A glutamate stands out at the rim of a largely nonpolar site on the target, a GTA-gp10 family protein from Rhizobiaceae.

Target sequence: MSNSVRGIVTREINGERYEFRLAANEWCELEAEFGQTTGEILQQFSAEGEAGKFNMSRVRSLFRAALLRGQPSVTSQEAGDLISEIGIPAAGALIVDVVKASMPQQEDGGAGKPKAAGTKAPRR

Starting minibinder, 71 residues: SSEIFEEAKELYREIRRKIRRRERRGENPIRYLILRFLAGFVIMQLAQFEGSGNEEEIRRFIEWLREMLNQ

Co-folded model of the target and the binder:
């Protein structure tokens, strides 16, 4: 299970290693592309998903944005080719993992701030 | 199955209700917007690939969403 403090998810696709992240910079890129705020973008994806609708163009844009930090030159066509390589269900699951990794409250190791004692390797 | 599909939709509606409450209070609901986005993706995957997806993995994800929602 991918679990990153930096919010990066790594996957090997067809023998190549790819890094995925959806942090502030990537959301800014999507805001510029869609002409919407992050909240509006999230709302639209949510509504599409609840309706069971498939919007490949918007999914591809999200997938490409997640690739930009690790692969700064990735194009929309290359992102689409990767989605085709792994399949839409796997692409969706990957986006889910990336978004989960971006949420700050993941670790259940104690749930609180670190104590004064150094951070033992496994925090609760 | 249709049972997991209904569970995902109920979760989506529950998150939507929490968003509405926070918006009425003038609070920033961004965390819940993210959770609803994730729930919507589950619904989309089930609708597009009913009967063919990894149902066990989807159930674990729904459980995770409920845990995050109740924090």

All structures and binding changes here are computational predictions, not observations. Each design alters the reference, meaning the best binder so far. Residues belong to the binder unless marked as the target's.

## Design 1

Problem: Is Q48->W + F49->Y predicted to bind more tightly or more loosely than the starting binder?

Solution: Far more loosely. In the reference, Q48 on helix 2 hydrogen-bonds to the backbone of target G52, and F49 rests on target I88 and P89. The variant cannot be placed reliably. Losing the amide or bringing a hydroxyl to a nonpolar patch could be responsible.

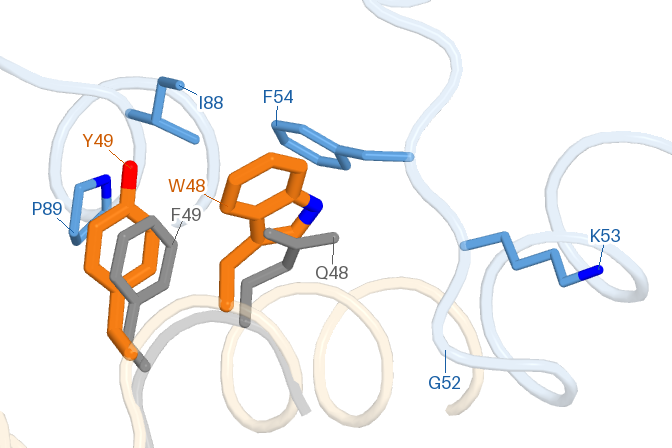
Q48->W + F49->Y near target G52, I88 and P89, with old side chains gray, new ones orange and target residues blue. In every panel, a dashed line is a polar contact in that particular model; the description keeps to bonds found in a majority of the models.

## Design 2

Problem: Does R36->E + L38->Q disrupt modelled association?

Solution: Yes, severely. On helix 2, R36 touches target S46, while L38 covers target V96 and V99. No dependable pose emerges, but glutamine probably suits those valines poorly, and glutamate may repel target E50.

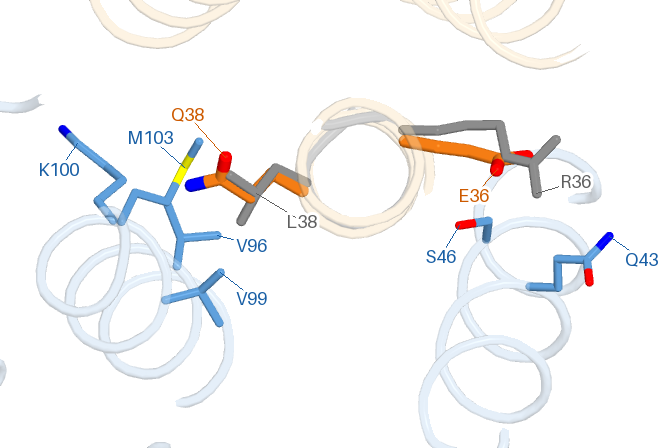
R36->E + L38->Q overlaid on the earlier pose, near target S46, V96 and V99.

## Design 3

Problem: Should we expect L33->Q + Q71->L to leave binding intact?

Solution: No, expect it to weaken. L33 on helix 2 meets target G39, L42 and Q43, whereas glutamine keeps only target L42. Terminal position 71 makes no lasting contact either way, so the lost leucine packing is the likelier cause.

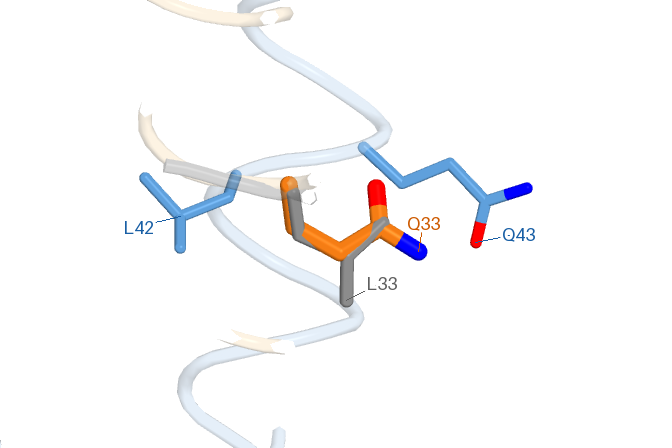
L33->Q near target L42 and Q43, with the old binder overlaid on the new pose.

## Design 4

Problem: Does F41->L + I43->R tighten or loosen predicted binding?

Solution: It loosens it greatly. Midway along helix 2, F41 lies against target G92 and V96, and I43 against target E50. Arginine might seem a natural partner for that glutamate, yet the variant has no trustworthy pose, and neither change can be singled out.

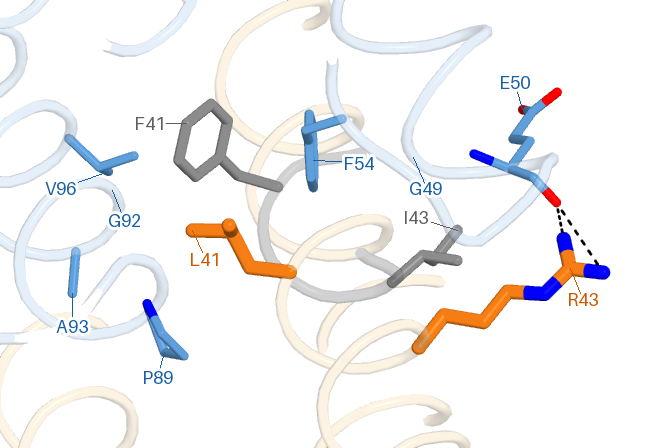
F41->L + I43->R near target E50, G92 and V96.

## Design 5

Problem: Does F41->Q + I43->S disrupt computed association?

Solution: Yes, badly. Polar side chains replace the ring on target G92 and V96 and the isoleucine beside target E50. The new placement is uncertain, though lost nonpolar surface is a plausible explanation.

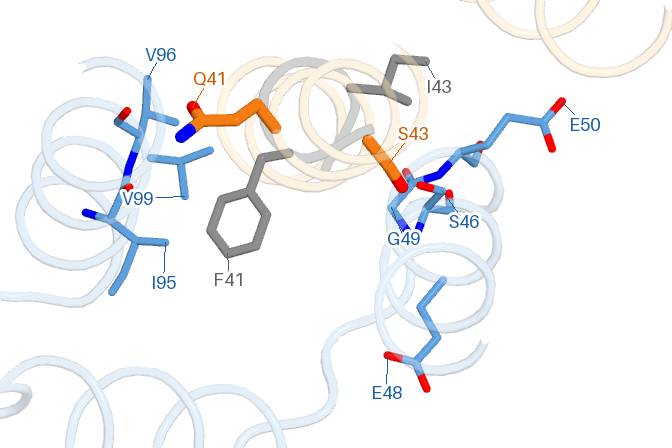
F41->Q + I43->S superimposed on the earlier pose, near target E50 and V96.

## Design 6

Problem: Should L33->H + F49->V leave predicted binding intact, or alter it?

Solution: Alter it, much for the worse. L33 and F49 hold opposite ends of helix 2 against the target, around target L42 and I88 respectively. The new contacts are unresolved, but a more polar residue at one end and a shorter one at the other may loosen both.

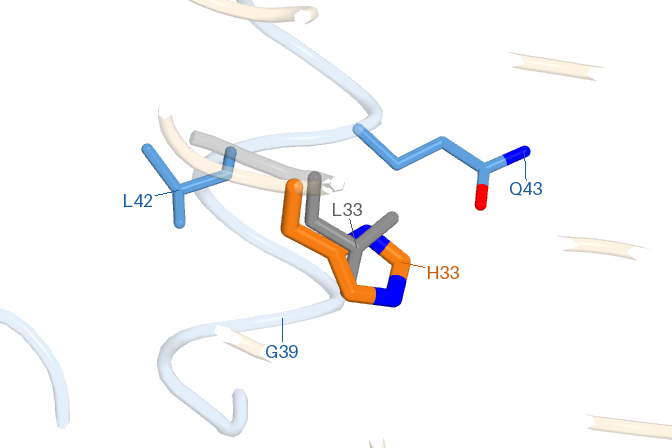
L33->H near target G39, L42 and Q43.

## Design 7

Problem: Is G40->S + M44->F modelled to bind more tightly or more loosely than the reference?

Solution: Far more tightly, and it becomes the reference. On helix 2, S40 settles against target S46 and G49, which glycine only grazes. M44 touches target G49 and shares a backbone hydrogen bond with it. F44 lacks that bond but reaches target G49, G52, K53, F54 and I88.

Elsewhere, Q45 loses its hydrogen bond to the backbone of target P89, and F37 loses touch with target L62. Fuller packing by the broad ring and the small serine apparently outweighs these losses, though their shares cannot be separated.

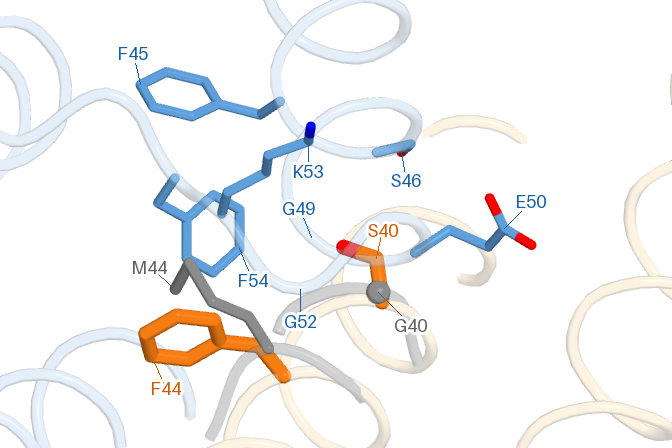
G40->S + M44->F near target S46, G49, G52, K53 and F54.

## Design 8

Problem: Does I30->Y + L33->N disrupt predicted association?

Solution: Yes. Early in helix 2, Y30 leans on target T38 and L42, which isoleucine merely brushes, and I34, F41 and W64 also gain contacts. However, N33 gives up target G39 and Q43, as glutamine does in design 3, suggesting that a polar amide is a poor substitute for this leucine.

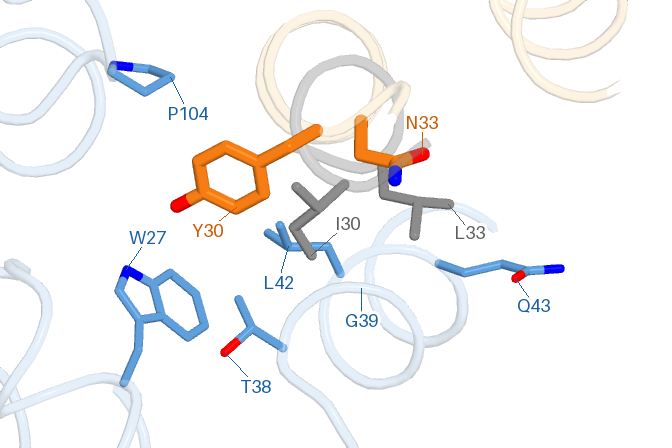
I30->Y + L33->N near target T38, G39, L42 and Q43.

## Design 9

Problem: Should we expect L35->H + F37->M to preserve binding?

Solution: No, expect a large decline. On helix 2, L35 touches target M103, and F37 nestles among target L42, F45 and I95. No reliable complex is found. Histidine's polarity or the loss of the rigid ring may spoil these hydrophobic contacts.

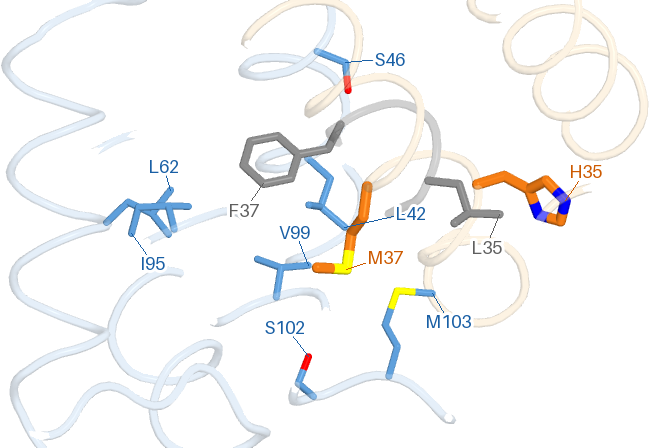
L35->H + F37->M overlaid on the earlier pose, near target L42, I95 and M103.

## Design 10

Problem: Is computed binding tighter or looser with Y12->F + W64->E?

Solution: Much looser. Y12 on helix 1 hydrogen-bonds to the backbone of target S46. Phenylalanine, lacking the hydroxyl, retains only the contact with target E50. On helix 3, E64 trades tryptophan's packing against target K100 for a salt bridge, while R16 and R36 gain bridges to target E50. These charge pairs seem not to repay the lost bond and packing.

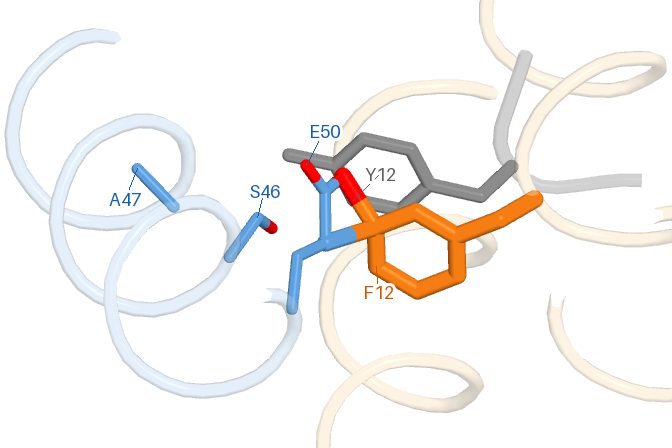
Y12->F near target S46, A47 and E50.

## Design 11

Problem: Does Y12->D + E23->W disrupt modelled association?

Solution: Yes, strongly. D12 forfeits the hydrogen bond to target S46 and puts a negative charge near target E50, which I43 no longer touches. Lost contacts and repulsion probably outweigh the closer fit of W23, on helix 1, against target Q43 and new salt bridges from R16 and R36 to target E50.

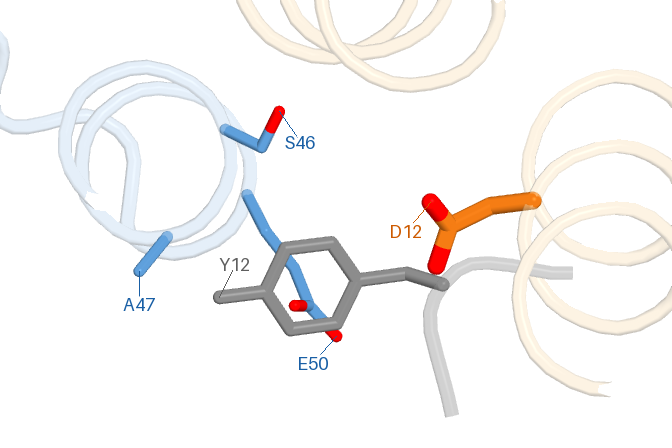
Y12->D near target S46, A47 and E50.

## Design 12

Problem: Should L33->V + I34->R leave predicted binding as it is?

Solution: No, it is predicted to fall sharply. L33 spans target G39, L42 and Q43, and I34 meets target M103. The variant's position is unclear, but valine has less reach, and arginine may bring charge onto a nonpolar surface.

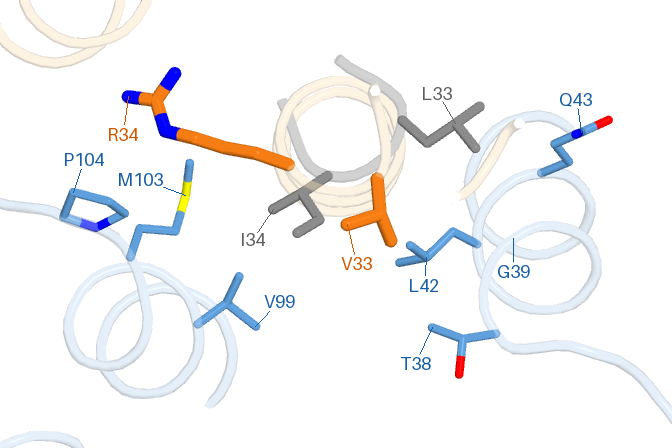
L33->V + I34->R superimposed on the earlier pose, near target L42, Q43 and M103.

## Design 13

Problem: Is F41->L + I43->H predicted to bind more tightly or more loosely?

Solution: Far more loosely. L41 keeps target F54 and V96 but loses target G92, and H43 only skims target E50. Although R36 gains a salt bridge to that glutamate, Y12 parts from target S46 and F44 from target G49. The pair thus appears to unsettle neighboring contacts too.

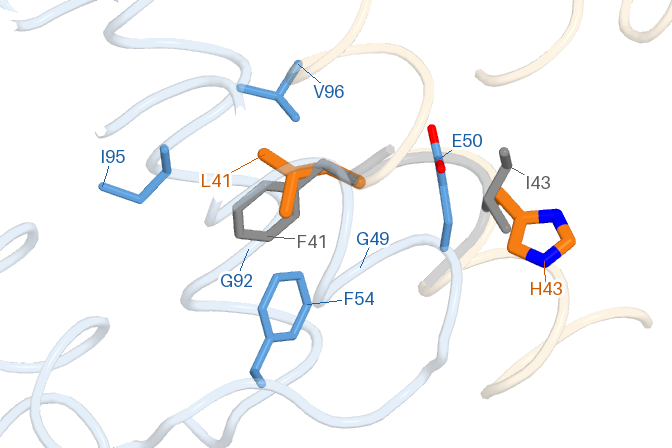
F41->L + I43->H near target E50, F54, G92 and V96.

## Design 14

Problem: Does F37->Y + Q71->F disrupt computed association?

Solution: Yes, severely. Y37 keeps the phenylalanine's contacts and adds target F54, while position 71 loses only a faint touch on target Q106. The contacts do not explain the result, though burying a hydroxyl among nonpolar residues could be costly.

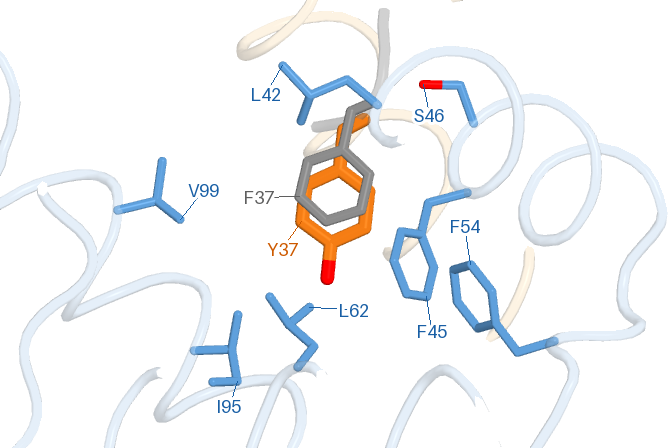
F37->Y near target L42, F45, F54 and I95.

## Design 15

Problem: Should we expect R36->L + G53->V to leave binding intact, or alter it?

Solution: Expect it to improve; this design becomes the reference. L36 touches target S46 as arginine does, and loop position 53 still makes no lasting target contact. Meanwhile I30 gains target L42 and F37 gains target F54. Helix 2 may sit better, but neither change can be credited alone.

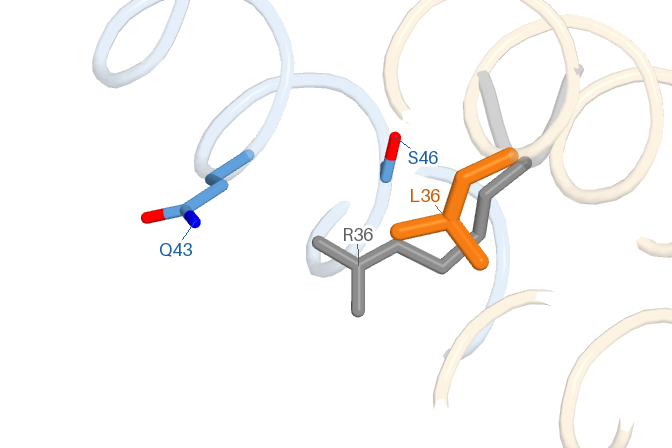
R36->L near target Q43 and S46.

## Design 16

Problem: Does F37->I + F41->S tighten or loosen modelled binding?

Solution: It loosens it greatly. F37 contacts target L42, F45, F54 and I95, and F41 covers target F54, G92 and V96. No convincing pose remains, and removing both rings presumably strips too much from the hydrophobic center.

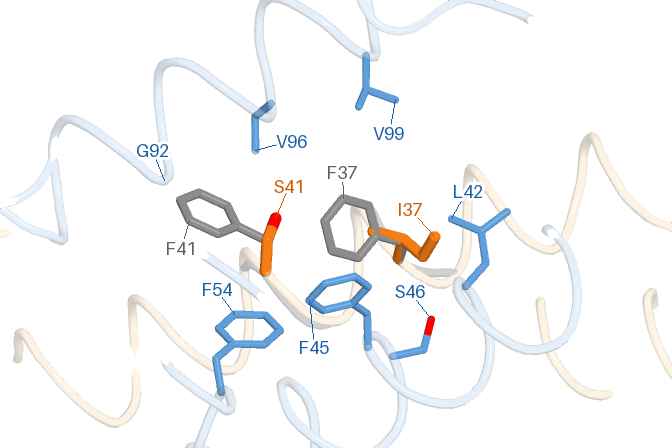
F37->I + F41->S overlaid on the earlier pose, near target L42, F45, F54 and V96.

## Design 17

Problem: Does F41->V + Q45->D disrupt predicted association?

Solution: No, it promotes it, making this the reference. V41 retains target F54 and V96 while losing target G92. Further along helix 2, Q45 hardly reaches target P89, and D45 has no stable target partner. The contacts leave the gain unexplained, but indicate that position 41 can do without a ring here.

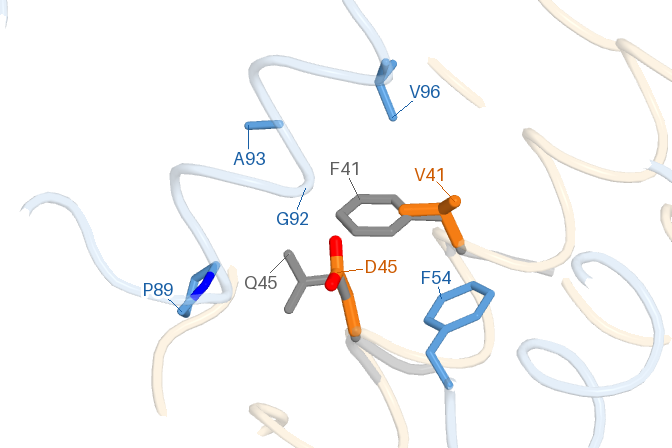
F41->V + Q45->D near target F54, P89, G92 and V96.

## What the target wants

Design 17 is the best overall, with far stronger predicted binding than the start. It carries R36->L + G40->S + F41->V + M44->F + Q45->D + G53->V.

Final sequence: SSEIFEEAKELYREIRRKIRRRERRGENPIRYLILLFLASVVIFDLAQFEGSVNEEEIRRFIEWLREMLNQ

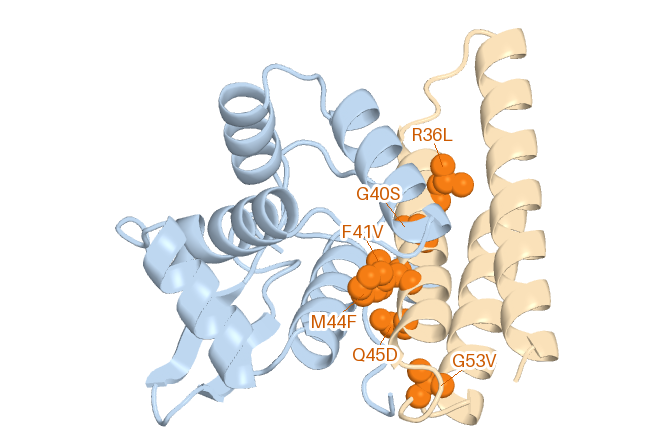
The final complex, with the target pale blue, the binder pale orange and side chains that differ from the start as orange spheres.

The predictions favor a mostly hydrophobic helix 2. Its center places F37 among target L42, F45, F54 and I95, with aliphatic L38 and V41 over target V96. Small S40 beside target S46 is favored together with aromatic F44 against the target loop from G52 to F54. Nonpolar side chains flank them: L33 on target L42, I34 on target M103, I43 along target E50, and F49 on target I88 and P89.

At the edges, the favored designs keep hydrogen bonds from the Y12 hydroxyl and Q48 amide to the target backbone, and the aromatic rings of F61 and W64 against target K100.

Because changes come in pairs, lessons about single positions remain inferences. The predictions disfavor polar or shorter replacements for L33, substitutes for F37, polar or charged residues at positions 34, 38, 41 and 43, and negative charge near target E50. They favor preserving close packing and the Y12 hydrogen bond over trading them for salt bridges.